Nanobody variants against a STAS domain-containing protein

The target is a STAS domain-containing protein from Alteromonadales: MINLANAQAHKIVSLPNDFSGFAVDGFKDEFEGLVDTDTDFIILDFSKTEFIDSSGIGAVVFLYKRIEKKSHKLSLLNVTGQPFKLMNLLRVDKTIPFIDSI

The starting nanobody, numbered sequentially along its chain: EVQLVESGGGVVQPGGSLRLSCAASGFTFKSALNIWYRQAAGIERELIASIISGLPPYYVDSVKGRFTISRDNSENTMYLQMNSLRAEDTGLYYCASIVFRRGPGGGEAGDYWGQGTLVTVSS

Backbone model:
């Protein structure tokens, strides 16, 4: 058998507990790397994230638009609590898929 | 004490305009998610517009292009400009603010509601 490539084509980035203000700025380079990756499926993991503000949401939405331009996919994993409440009220969940498992 | 006070409701003919105001005290609108809700005859409130610093305003499809939400941070007041009004727009209009974290300007985290202002669109 020639080894079949495993279909593990995800890139997962875990967001911090507080994704606001200066924390968002600290992720700018990593988000640029996600746009340039060859991976078709990109996941932002919110499992540890308890707080997000409008700058954090703006960063996520901007990343989404750039990934979609490359015909890749962005999903948000384990969005709960305050991040869910804010993103639902802003209708982010109507644009970017929320998932509970990979 | 946190208060939200709506004003500007009234009776207007179809096709007319109204401007609603929501004045806040005890916290600042700048750091909150600010929302207009509408409740027509029945039991269900509907979010119709929202504004938060740093993002474009959101509108539901039924009001998009006719209503404009705005905020004046120097007067700590939010507005809803309602144009091309229809009979279906009749209802009780509430402003609400969701404060997720205490920040500069005071006010505890929490969901805050006004008392509502009535809009009637009738010929």
């Amino acid at each position: 058998m020639i080894n079949l490539a495993n279909a593990q084509a995800h890139k997962i980035v875990s967001l911090p507990n507080d994704f606001s203000g200066f924390a968002v700025d600290g992720f700018k380079d990593e988000f640029e790397g996600l746009v340039d990756t060859d991976t078709d499926f990109i996941i932002l993991d919110f499992s540890k994230t308890e707080f997000i503000d409008s700058s954090g949401i703006g960063a996520v939405v901007f990343l989404y638009k750039r990934i979609e331009k490359k015909s890749h996919k962005l999903s948000l994993l384990n969005v709960t609590g305050q991040p869910f409440k804010l993103m639902n009220l802003l209708r982010v969940d109507k644009t970017i898929p929320f998932i509970d498992s990979i | 004490e946190v208060q939200l006070v709506e004003s500007g409701g009234g009776v207007v003919q179809p096709g007319g305009s109204l401007r609603l105001s929501c004045a806040a005290s005890g916290f600042t609108f700048k750091s909150a998610l600010n929302i207009w809700y509408r409740q027509a005859a029945g039991i269900e409130r509907e979010l119709i517009a929202s504004i938060i610093s740093g993002l474009p305003p959101y509108y539901v499809d039924s009001v998009k292009g006719r209503f404009t939400i705005s905020r004046d941070n120097s007067e700590n007041t939010m507005y809803l400009q309602m144009n091309s009004l229809r009979a279906e727009d009749t209802g009780l209009y509430y402003c609400a603010s969701i404060v997720f974290r205490r920040g500069p300007g005071g006010g505890e985290a929490g969901d805050y509601w006004g008392q509502g202002t009535l809009v009637t669109v009738s010929s």

All structures and binding outcomes here are computed predictions, not measurements.

Does A109M help, hurt or make no difference? It helps predicted binding. In the binder's CDR3, Ala109 has no lasting contact, whereas the longer methionine lies against target Gln82, Lys85 and Leu86, probably filling space beside that helix. Binder Arg101 loses its salt bridge to target Asp18, while binder Gly107 gains a backbone hydrogen bond to target Glu50. This becomes the working design.

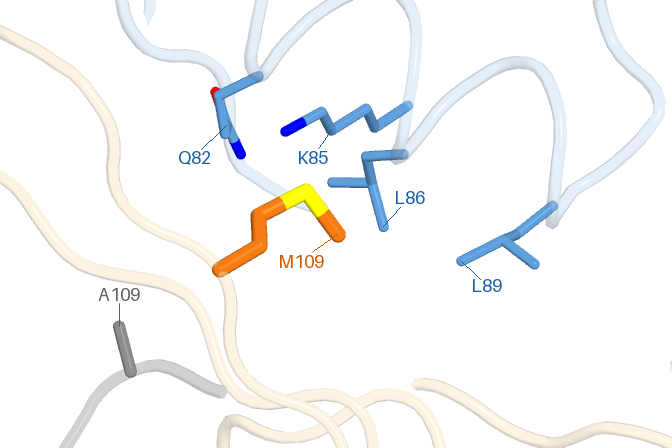
A109M by target Gln82, Lys85 and Leu86, with the old binder laid onto the new pose, the old side chain gray, the new orange and target residues blue. The close-ups each come from a single predicted structure, whose polar contacts are dashed; the text counts only contacts that most of the models share.

What does L55Q/F100E do to binding strength? Predicted strength falls sharply. Binder Leu55 had touched target Leu90, and binder Phe100 had met target Phe51, Asp53 and Leu86. Now no reliable binding arrangement emerges. Losing two hydrophobic side chains and putting an acid near Asp53 are both plausible causes.

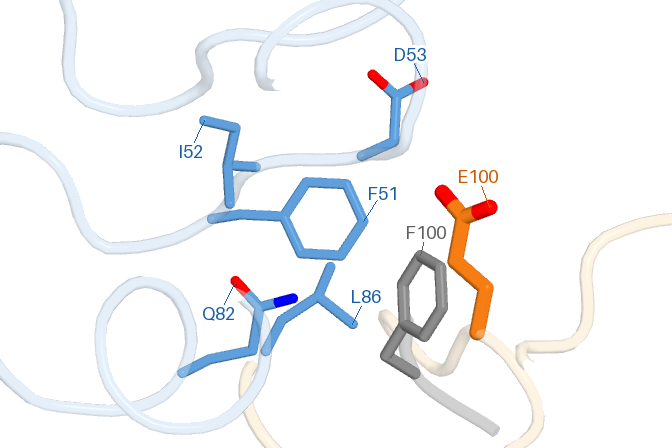
F100E laid onto the earlier pose, by target Phe51, Asp53 and Leu86.

Consider Y58F/G105E. Does it raise, lower or preserve binding? It raises predicted binding. Binder position 58, in CDR2, rests on target Arg91 with or without its hydroxyl, and binder position 105 still only grazes target Glu50. These contacts do not explain the gain. Both changes join the working design.

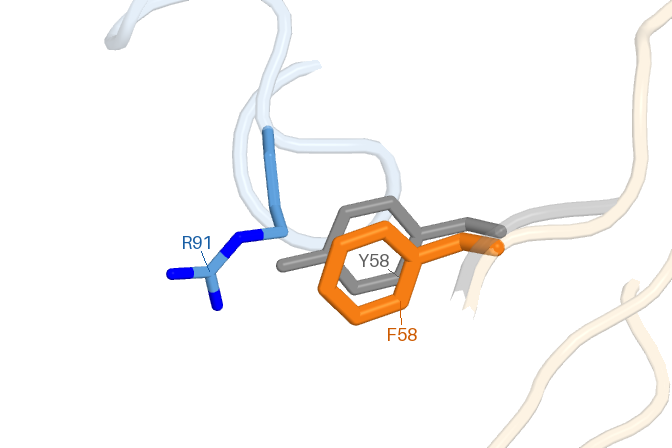
Y58F beside target Arg91.

Does F100W/R102P improve the fit to the target? No, modelled binding is far worse, with no dependable pose. Tryptophan may be too bulky for binder Phe100's place by target Phe51, Asp53 and Leu86. Proline restricts the loop and removes binder Arg102, which had a hydrogen bond to target Asn17 and a salt bridge to Glu50.

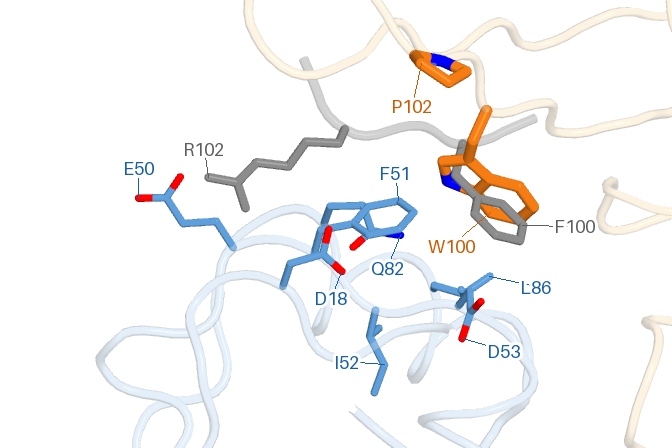
F100W/R102P laid onto the earlier pose, by target Asp18, Glu50, Phe51 and Leu86.

With E108L, does the binder become less sticky toward the target? Yes, it is predicted to be much less sticky, and its placement becomes uncertain. Binder Glu108 only brushes target Gln82, so lost contacts offer little explanation.

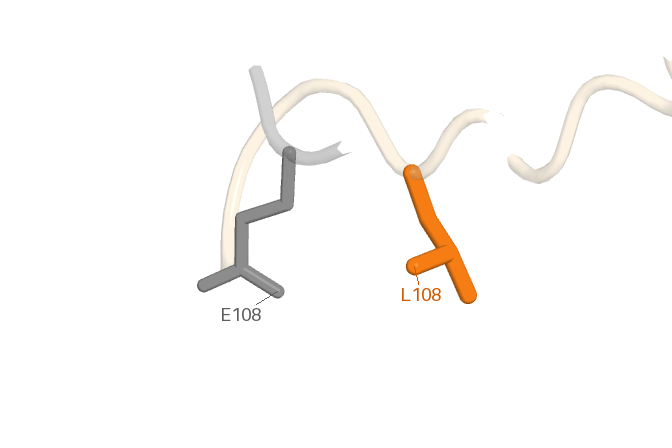
E108L, with no target residue near enough to draw.

Is L33I/G110E helpful, harmful or neutral? It is predicted to be helpful. In the binder's CDR1, Leu33 had touched target Leu86, Leu89 and Leu90, while Ile33 meets Ser54 and Leu90 in a shifted pose. Binder position 110 has no stable contact either way. Binder Ile35 now reaches target Leu90, and framework Tyr37 and Arg45 gain hydrogen bonds to target Leu89 and Arg91, respectively, though binder Phe58 leaves Arg91 and two other hydrogen bonds go. The new seating may explain the gain, but neither change can be credited alone. Both enter the working design.

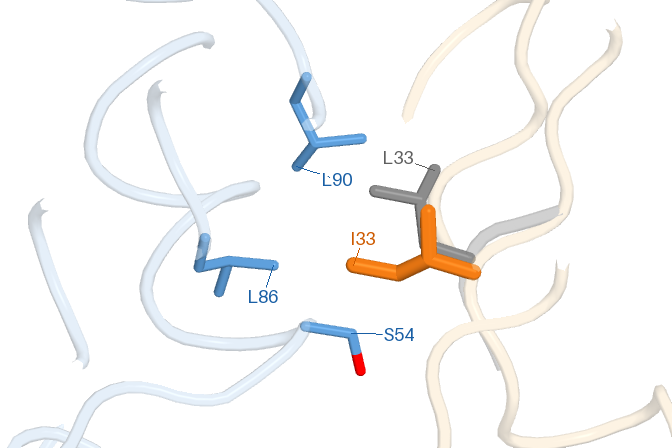
L33I by target Ser54, Leu86 and Leu90, with the old binder laid onto the new pose.

How does P57I/D111P affect binding strength? Computed strength stays about the same. Binder position 57 has no lasting contact before or after. Binder Asp111 had formed a salt bridge with target Lys85 and leaned on Leu89, which proline only skims. The salt bridge thus seems dispensable. The working design stays as it is.

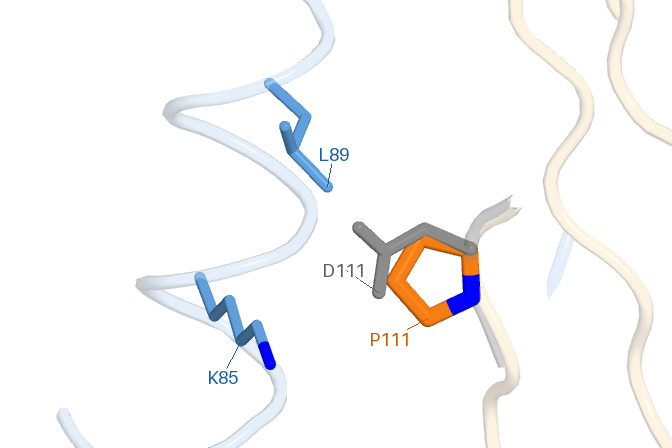
D111P beside target Lys85 and Leu89.

Does E108R/D111F raise, lower or preserve binding? It roughly preserves predicted binding. Binder Arg108 grazes target Phe51 as the glutamate did, and binder Phe111 gives up target Lys85 and Leu89. Some framework contacts also go, perhaps offset by binder Leu55 reaching target Phe62. Neither change is kept.

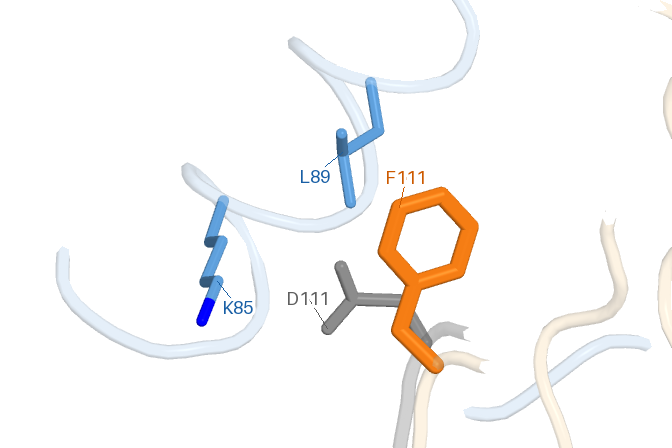
D111F beside target Lys85 and Leu89.

Does I98V/D111R make the surfaces more complementary? No, predicted binding worsens greatly, and the pose shifts. Binder Ile98 had spanned target Leu86 and Leu89, but the shorter valine keeps only Leu89. Binder Arg111 replaces the salt bridge to target Lys85 with a like charge. Since other designs tolerate losing that bridge, repulsion or thinner packing is a likelier cause.

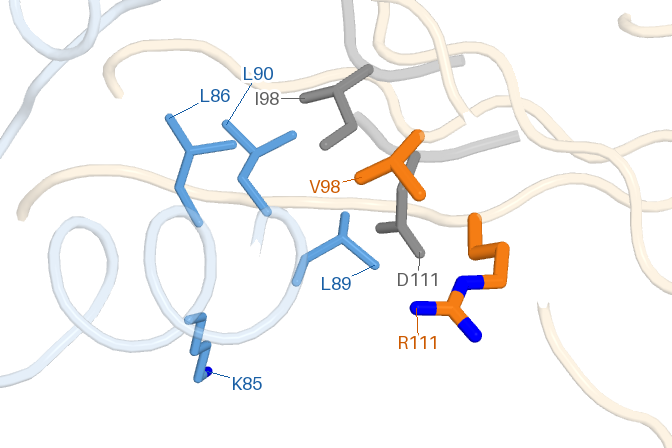
I98V/D111R by target Lys85, Leu86 and Leu89.

Is the L55S/F100H design less sticky? Yes, far less in the prediction, which finds no convincing pose. Serine is small and polar for binder Leu55's spot on target Gly58 and Val61. Histidine keeps a ring at binder position 100, but a more polar one that may suit target Phe51 and Leu86 poorly.

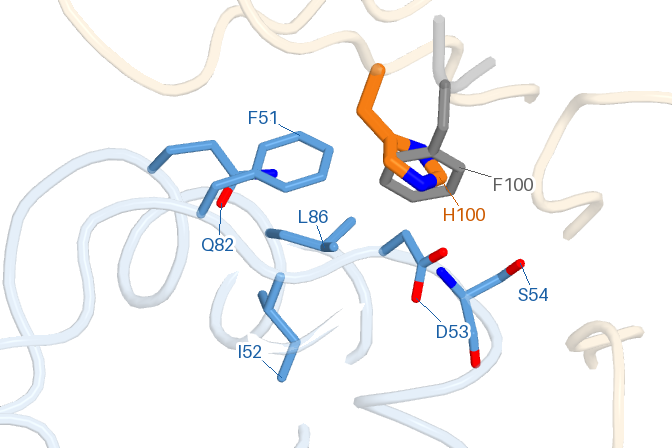
F100H by target Phe51, Asp53, Ser54 and Leu86.

Does I33K/G107V help, hurt or do neither? It badly hurts predicted binding and leaves the pose unresolved. Lysine brings a charge to where binder Ile33 meets target Ser54 and Leu90. Binder Gly107 only brushes target Asp18 and Phe51, but valine could crowd or stiffen the loop.

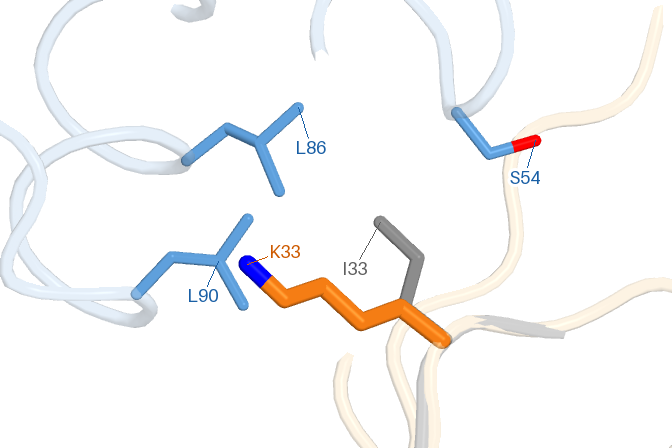
I33K laid onto the earlier pose, by target Ser54, Leu86 and Leu90.

What is the impact of R102L/E108Y on binding strength? Expected strength drops steeply. Binder Arg102 had a salt bridge to target Asp18 and a hydrogen bond to Ser20, and leucine can make neither. Binder position 108 still hardly reaches target Phe51, and the pose shifts. The lost polar contacts are a plausible cause, though E108L shows that position 108 can matter too.

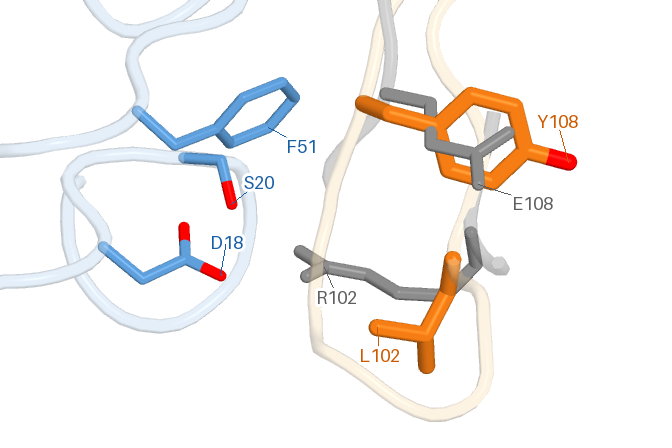
R102L/E108Y by target Asp18, Ser20 and Phe51.

Take F100I/M109K. Does binding rise, fall or hold? Predicted binding falls a long way, and the binder cannot be placed reliably. Isoleucine removes the binder's ring beside target Phe51. Lysine puts a positive charge where binder Met109 lay along target Gln82, Lys85 and Leu86, possibly repelling Lys85.

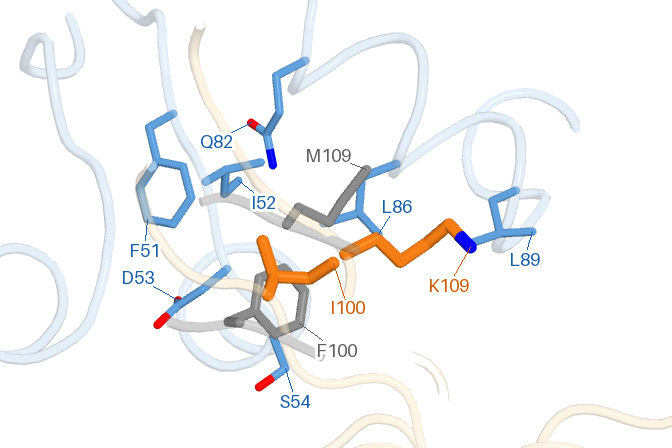
F100I/M109K by target Phe51, Gln82, Leu86 and Leu89.

Does I35Y/M109Y give a closer fit? No, computed binding is much worse, without a trustworthy pose. Binder Ile35 had rested on target Leu90, and binder Met109 on the same helix around Lys85. One or both sites may lack room for a rigid, bulky tyrosine.

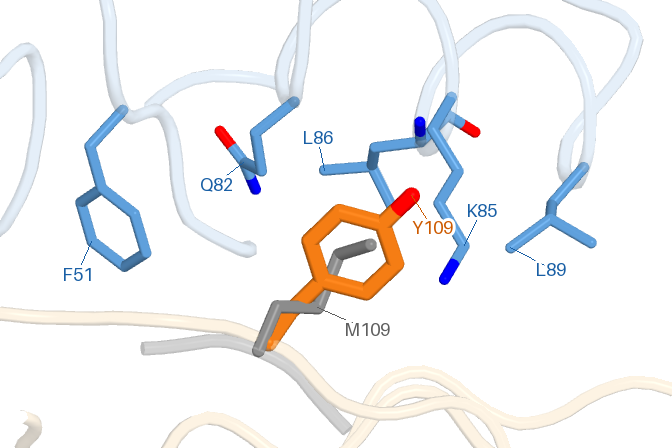
M109Y laid onto the earlier pose, by target Gln82, Lys85 and Leu86.

Does F100I/E110S make the binder less sticky? Yes, it is predicted to be less sticky. Binder Ile100 keeps target Phe51, Asp53 and Leu86 but loses Ser54, while binder position 110 still has no steady partner. Isoleucine probably covers this patch less well than phenylalanine. The drop is smaller than with F100I/M109K, suggesting that the lysine there does harm of its own.

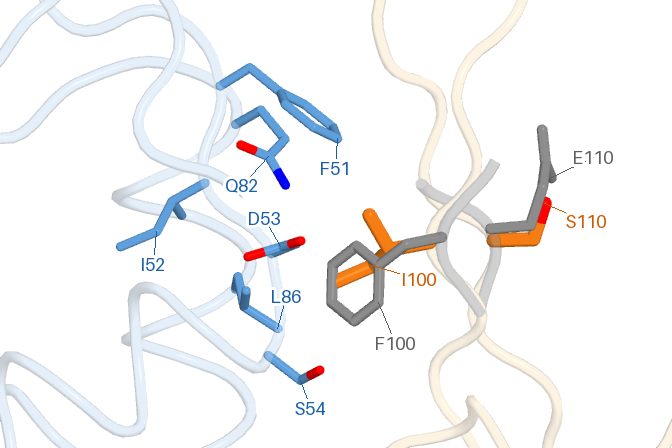
F100I/E110S by target Phe51, Asp53, Ser54 and Leu86.

Would you rate I33Q/I98F helpful, harmful or neutral? It is very harmful to modelled binding, and no clear pose remains. Glutamine makes binder position 33 polar beside target Leu90, while phenylalanine may overfill binder Ile98's place against target Leu86 and Leu89. Either could be responsible.

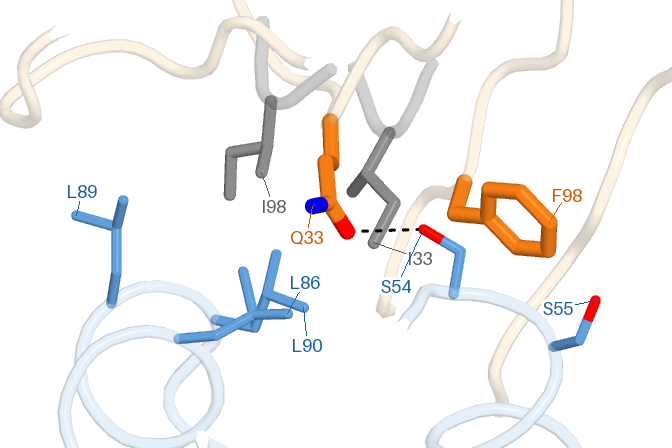
I33Q/I98F by target Ser54, Leu86, Leu89 and Leu90.

How does binding strength respond to L55F/D111N? Predicted strength decreases. Binder Phe55 keeps target Gly58 but trades Val61 for Phe62. Binder Asn111 loses the salt bridge to target Lys85, and binder Trp113 comes away from target Leu89. As other replacements of Asp111 are tolerated, the larger ring may be the cause, but it is not tested alone.

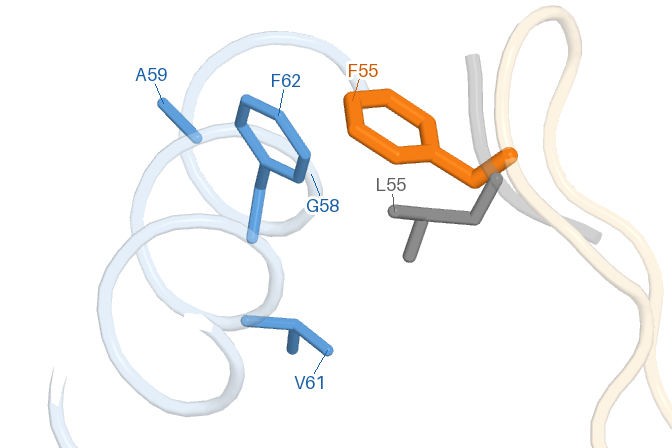
L55F by target Gly58, Val61 and Phe62.

Consider F58Y. Does it strengthen, weaken or preserve binding? It leaves predicted binding about the same and is not kept. In this pose, neither ring at binder position 58 holds a target contact, so the hydroxyl appears unimportant.

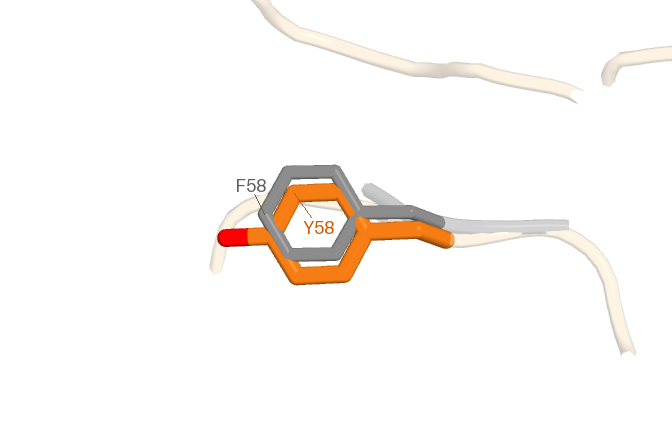
F58Y, with no target residue near enough to draw.

The best design overall is the working design carrying L33I/Y58F/G105E/A109M/G110E. It is predicted to bind far better than the start, with a confidently modelled interface.

Its sequence: EVQLVESGGGVVQPGGSLRLSCAASGFTFKSAINIWYRQAAGIERELIASIISGLPPFYVDSVKGRFTISRDNSENTMYLQMNSLRAEDTGLYYCASIVFRRGPEGGEMEDYWGQGTLVTVSS

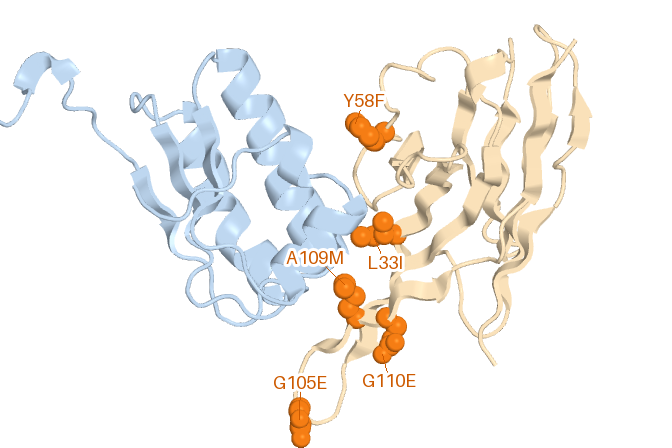
The final complex, with the target pale blue, the binder pale orange and side chains that differ from the start as orange spheres.

The predictions favor a binder that covers target Leu86, Leu89 and Leu90 with medium-sized hydrophobic side chains: isoleucine at binder positions 33, 35 and 98, and methionine at 109, the one gain traced to a single change. They also favor binder Phe100 bridging target Phe51 and Leu86, and binder Leu55 against target Gly58 and Val61. Around this core, binder Arg102 supplies a positive partner for target Asp18, while the binder's framework residues Tyr37, Arg45, Leu47 and Trp113 engage the target from Leu89 to Arg91. Binder position 58 accepts either ring tried, and the Asp111 salt bridge appears optional.

The predictions disfavor charged or polar residues in the binder's hydrophobic core, larger rings there, and a shorter side chain at 98. They also argue against losing Arg102, or placing arginine at 111 or leucine at 108. Apart from that leucine, these cautions come from paired changes, so each position's share remains an inference.